The starting design is a 65-residue helical minibinder modelled against protein YceI from Betaproteobacteria.

Target sequence: MTSRILKSTGTAFAAVLLTFNAHAVEYKAIDAAKSNVAFSYKQMGVGMDGKFKKFSAQLNFDPTKPAAAKATLEIDLASIDTGSSEADQEVTGKSWFHTAAFPKAVFVSNQIKQTAANQFEVAGKLTIKGQTKDISFPLKQTAQGNVGMFNGSFVMRRADFNIGEGMWAKFDTVANEVQVNFQITALASK

Starting binder sequence: MSDDDDDDDEDVLYILLFLYLRFRDNPKKFRRALKNALKMLSPSQRRIARRVEREYDRYIRRRRQ

All structures and binding outcomes described here come from computer prediction, and none has been measured.

The binder sits on the target mainly through its first two helices. On helix 1, Y14, I15 and F18 gather around the target's W168, while L19 and F23 reach the stretch from target Q43 to M48. Helix 2 meets the same stretch, with K29 and R32 against target V46, and N36 and A37 against target M44. Salt bridges join the binder's D8 and D11 to target K170, and its R24 to target E86. Each design below is compared with the incumbent, the best design up to that point.

What happens when helix 2 takes the mutation A33Q?

It is predicted to impair binding severely. The binder's A33 only grazes target M44 and V46, and with glutamine there the binder cannot be placed reliably on the target. A longer, polar side chain may simply not fit beside these hydrophobic residues. The starting design remains the incumbent.

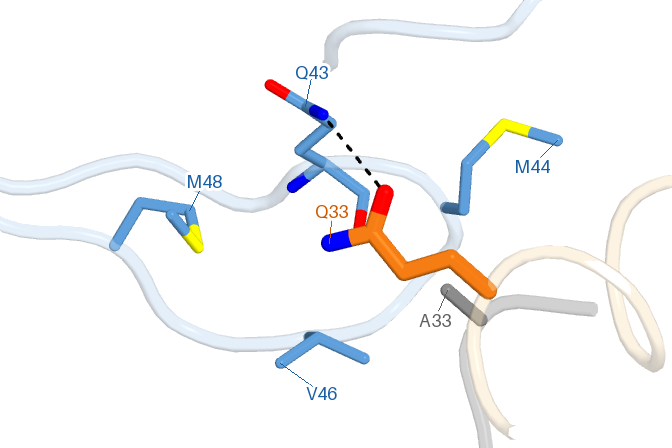
A33Q, with the old side chain in gray, the new one in orange, and target Q43, M44, V46 and M48 in blue. In every panel, a dashed line is a polar contact in that particular model; some don't hold up in repeat predictions, and the text doesn't count them.

How does L16P, in helix 1, fare?

The calculation strongly disfavors it. The binder's L16 has no lasting contact with the target, yet the proline design has no dependable binding position. Proline lacks the backbone hydrogen that a helix needs, so it probably distorts the helix that carries much of the interface.

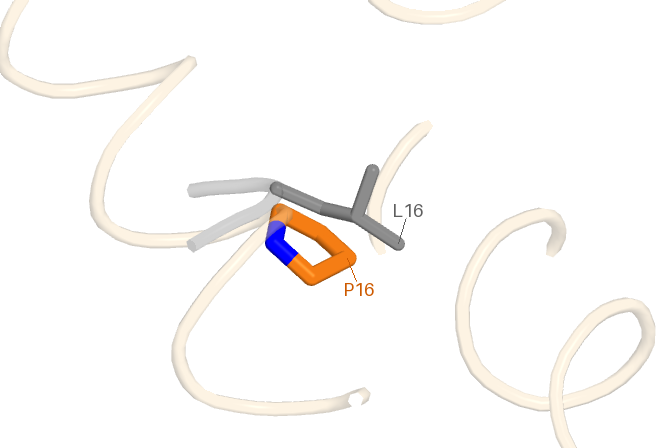
L16P, with no target residue near enough to be drawn.

What does D8E do in the loop before helix 1?

Predicted binding is about the same. The binder's D8 forms a salt bridge with target K170, whereas glutamate, one carbon longer, lies against target F171 instead. The exchange appears to be an even one, and the incumbent keeps its aspartate.

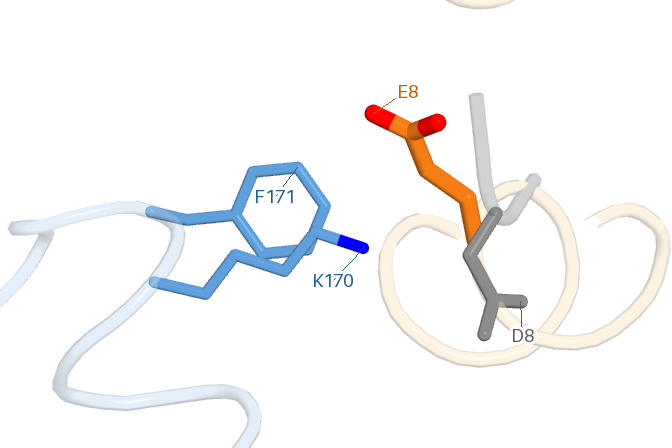
D8E beside target K170 and F171.

And D11V, early in helix 1?

This mutation is heavily disfavored by the calculation. The binder's D11 rests against target M167 and F171 and pairs with K170, while the valine design yields no trustworthy arrangement of the complex. Valine removes the charge and, being branched close to the backbone, suits a helix poorly. Either could contribute.

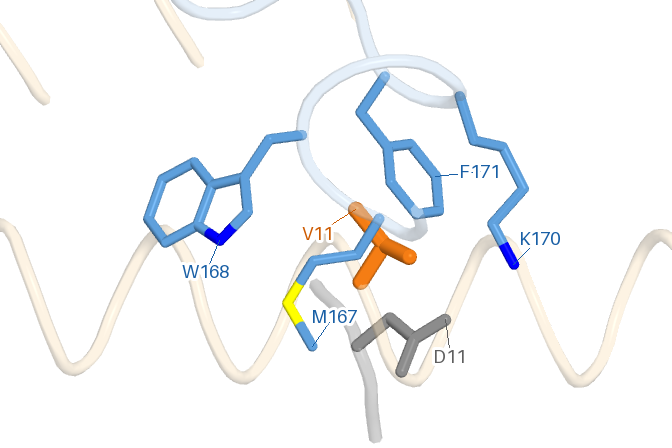
D11V overlaid on the earlier design's pose, with target M167, W168, K170 and F171.

What comes of F18W, in the middle of helix 1?

It is predicted to impair binding. The binder's F18 fits against target A87, E90 and W168. Tryptophan keeps all three partners and also reaches target Q43, so the added contact brings no net benefit. The larger ring may crowd a site that phenylalanine already fills.

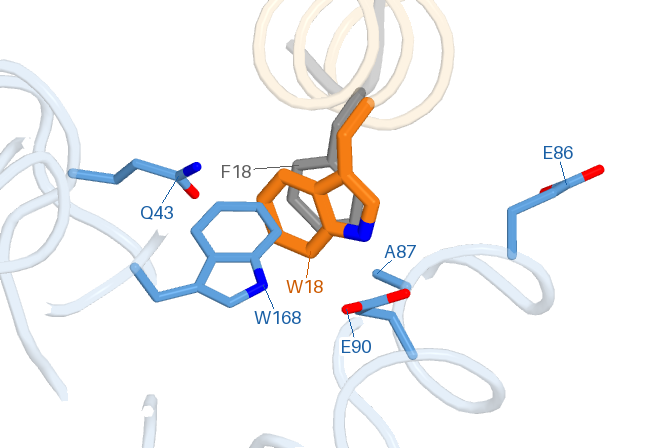
F18W among target Q43, E86, A87, E90 and W168.

How does the charge reversal R32E, in helix 2, turn out?

The calculation has no real preference, so R32 stays. Arginine and glutamate both lean on target V46. Since valine is nonpolar, the contact probably uses the carbon stem that the two side chains share, with little role for the charge at the tip.

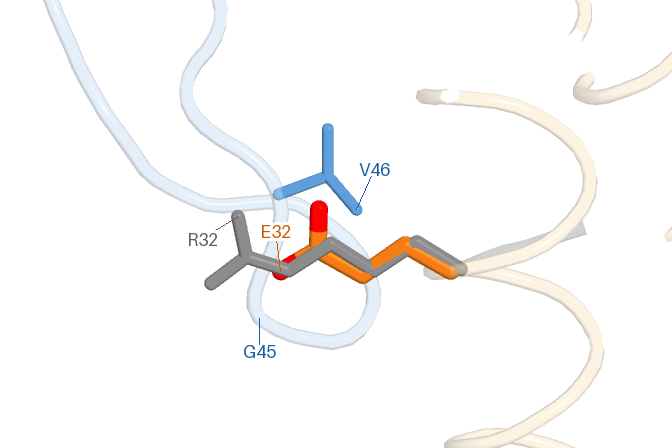
R32E next to target G45 and V46.

What is the effect of Q45E, in the binder's third helix?

The design is disfavored by the calculation. The binder's Q45 just brushes target F171, and glutamate makes no consistent contact. Elsewhere, binder D8 loses its salt bridge to target K170, and binder D11 comes away from F171. Another negative charge may unsettle the binder's already acidic N-terminal region.

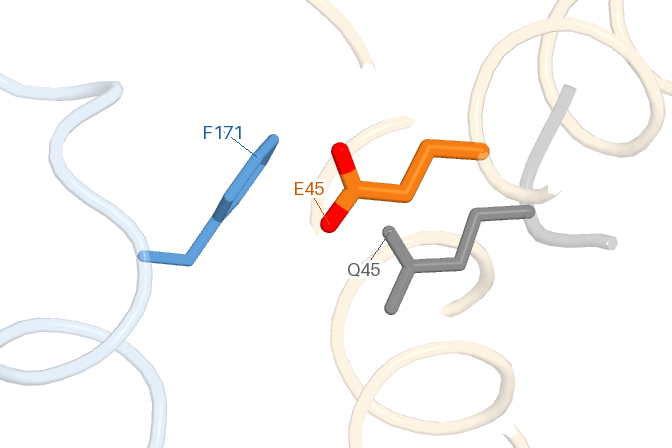
Binder mutation Q45E with target F171.

What follows from A37Y, in helix 2?

It is predicted to improve binding greatly, and this design becomes the incumbent. Both alanine and tyrosine lie against target M44, but an aromatic ring offers methionine a much broader surface, which plausibly explains the gain.

The interface also shifts. Binder M40 now meets target D172, while binder D8 and D11 lose their salt bridges to K170, and D11 leaves target F171. Those bridges are evidently dispensable here, which cautions against blaming the D11V result on lost charge alone.

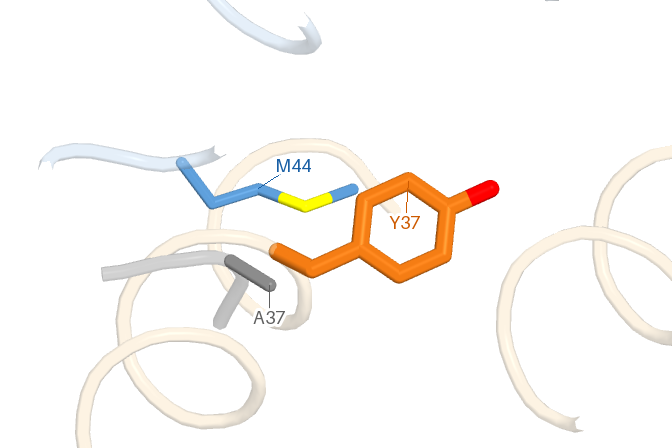
A37Y alongside target M44.

With Y37 carried forward, what does L19N do in helix 1?

It leaves predicted binding essentially unchanged. The binder's L19 presses against target Q43 and M44, whereas asparagine hydrogen-bonds to Q43, and binder A33 settles against M44. The new contacts may offset the lost hydrophobic ones. The incumbent retains leucine.

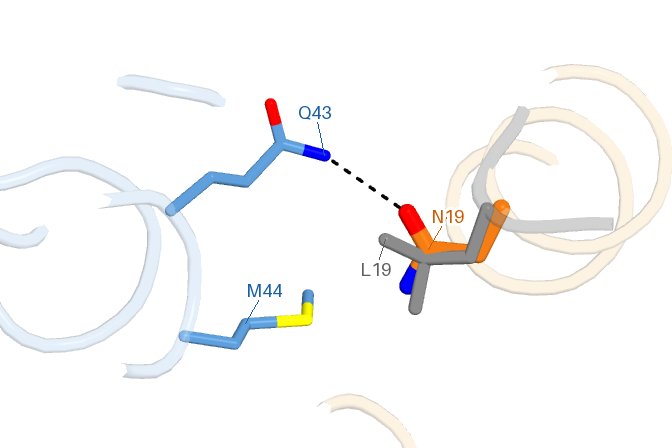
L19N with target Q43 and M44.

How is R22W, near the end of helix 1, received?

The calculation disfavors it by a wide margin. In the incumbent, R22 hydrogen-bonds to target Y41 and T82 and lies against M48 and A87. Tryptophan touches all four, as well as target Q43, but forms neither hydrogen bond. A rigid, bulky ring seems ill suited to this partly polar site.

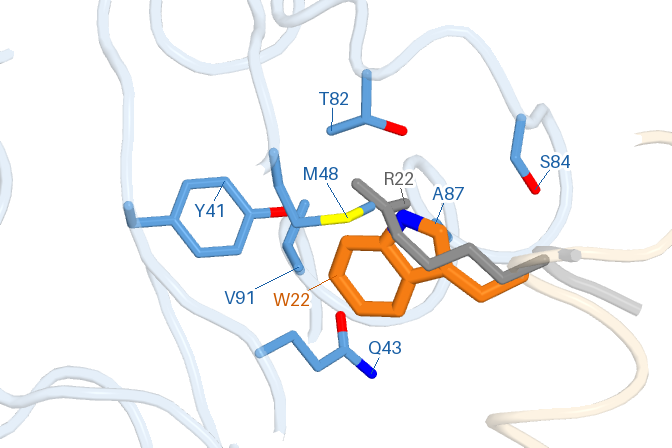
R22W amid target Y41, Q43, M48, T82, S84, A87 and V91.

What about L21F, one residue earlier?

It is neither favored nor disfavored, and L21 stays. Leucine and phenylalanine each rest against target E86, and the ring finds no additional partner. A glutamate presumably offers little extra nonpolar surface for a larger side chain to cover.

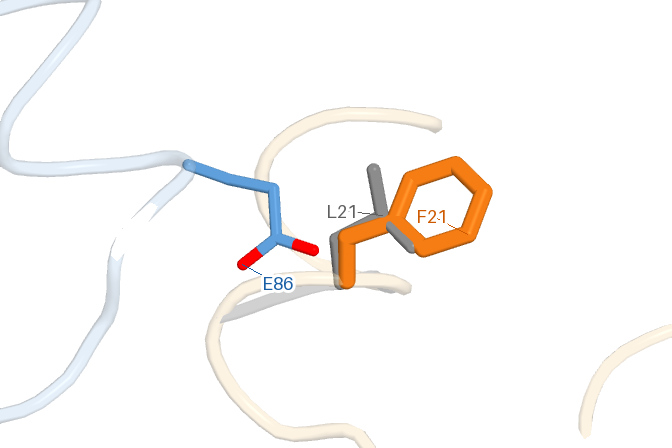
L21F beside target E86.

What does the calculation make of R22Q, in helix 1?

It favors the mutation, which joins A37Y in the new incumbent. Glutamine gives up arginine's hydrogen bonds to target Y41 and T82 and its contacts with M48 and A87, and hydrogen-bonds to target Q43 instead. Binder A33 gains contact with target M44, while binder L19 parts from Q43 and binder F23 from target V46.

Taken with R22W, this suggests that the site prefers a compact side chain able to hydrogen-bond. Touching more target residues does not in itself make a better design.

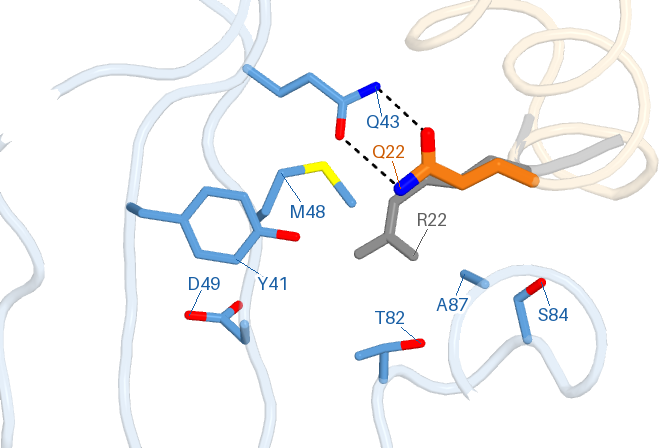
R22Q amid target Y41, Q43, M48, D49, T82, S84 and A87.

How does R24K, in the loop after helix 1, compare?

Binding is predicted to stay much as it is. Lysine forms a salt bridge with target E86 just as arginine does, so either positive side chain appears to serve. The incumbent keeps R24.

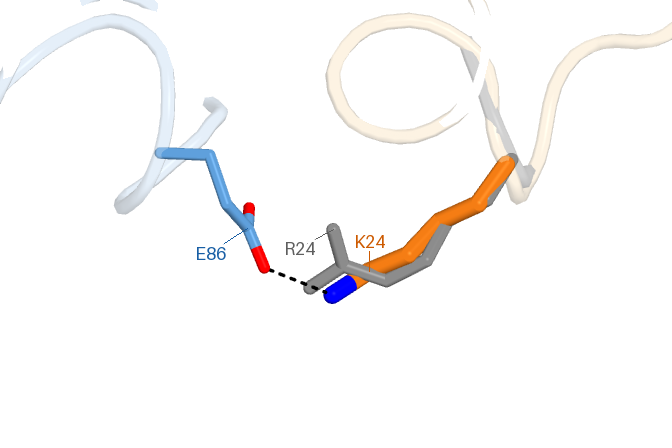
R24K with target E86.

What results from R46Q, in the binder's helix 3?

The calculation rates it about level with the incumbent, and it is not adopted. Neither side chain stays in contact with the target, which probably explains why removing this charge matters so little.

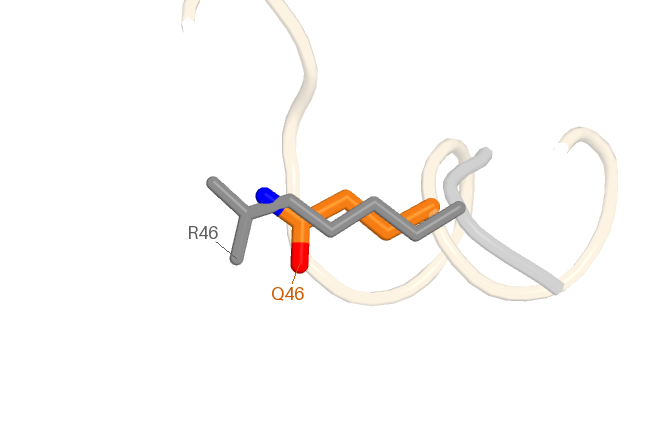
Binder mutation R46Q, with no target residue close enough to show.

Where does M40Q, in helix 2, leave the design?

Predicted binding hardly moves. The binder's M40 lies against target D172. Glutamine preserves that contact and adds hydrogen bonds to the backbone of D172 and to target T173. Such bonds may only repay the cost of taking polar groups out of water. Methionine is retained.

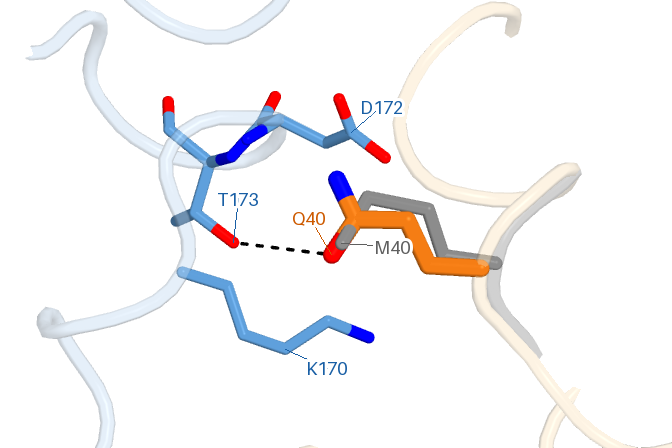
M40Q near target K170, D172 and T173.

What happens with N36L, also in helix 2?

This mutation is predicted to impair binding. The binder's N36 both touches target M44 and hydrogen-bonds to its backbone. Leucine contacts target M44 and G45 but cannot make that bond, which probably helps hold the target loop in register with helix 2.

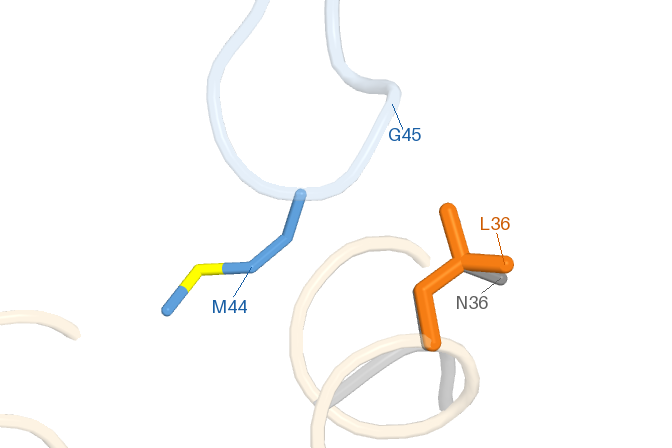
N36L beside target M44 and G45.

How does V12A, in helix 1, play out?

The calculation is indifferent to it, and valine stays. Although V12 touches target F171 in the starting design, it has no persistent target contact in the incumbent, and neither does alanine. Binder M40 picks up a contact with target T173, to no evident advantage.

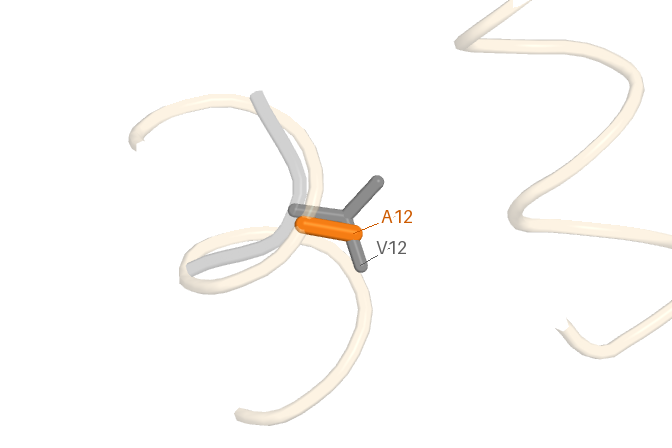
V12A, with no target residue within drawing range.

What does D7L do in the binder's N-terminal loop?

It makes no appreciable difference to predicted binding and is not kept. The binder's D7 has no stable partner on the target, and leucine only skims K170. Binder D5 gains a backbone hydrogen bond to that lysine and binder M40 also reaches it, but these peripheral contacts seem to count for little.

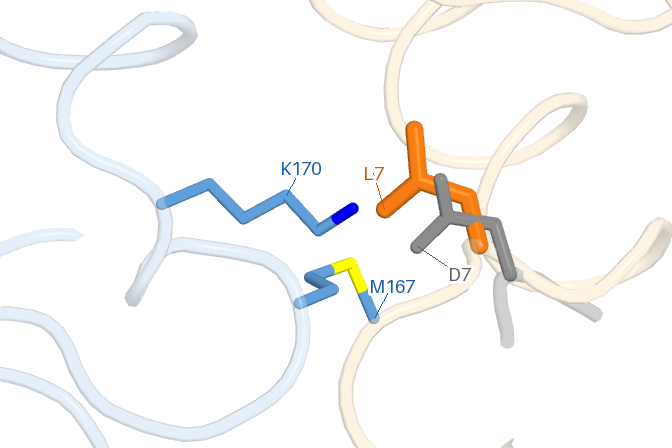
D7L with target M167 and K170.

The best design overall carries A37Y and R22Q. The calculation favors it far above the starting design and models its interface with confidence.

Final binder sequence: MSDDDDDDDEDVLYILLFLYLQFRDNPKKFRRALKNYLKMLSPSQRRIARRVEREYDRYIRRRRQ

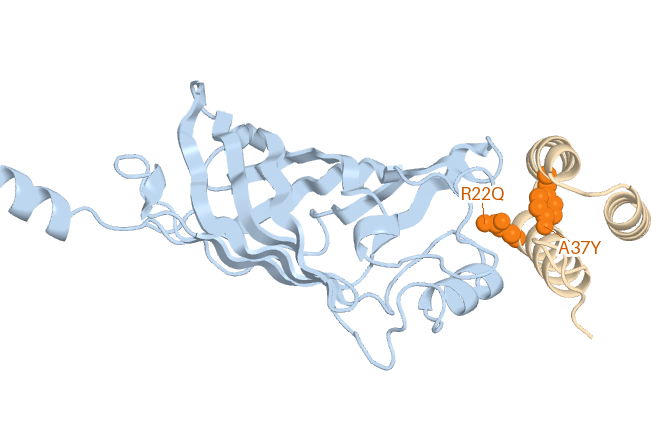
The whole final complex, with the target in pale blue, the binder in pale orange and the side chains that differ from the start as orange spheres.

What, then, does this target want from a binder?

The predictions favor surrounding target M44 with an aromatic ring at binder position 37, a small residue at 33 and an asparagine at 36 that bonds to the target backbone. Binder L19 joins this cluster, though asparagine does about as well there. At position 22, a glutamine bonded to target Q43 is preferred to arginine, and far preferred to tryptophan.

Along helix 1, the favored design keeps D11, Y14, I15 and F18 against the surface formed by target M167, W168, A87 and E90, although Y14 and I15 are untested by mutation. A positive residue at binder position 24 pairs with target E86. Binder positions 7, 8, 12, 21, 32, 40 and 46 tolerate the substitutions tried.

The predictions argue against tryptophan at binder position 18 or 22, glutamine at 33, leucine at 36, glutamate at 45, valine at 11 and proline at 16, within the helix that carries so much of the interface.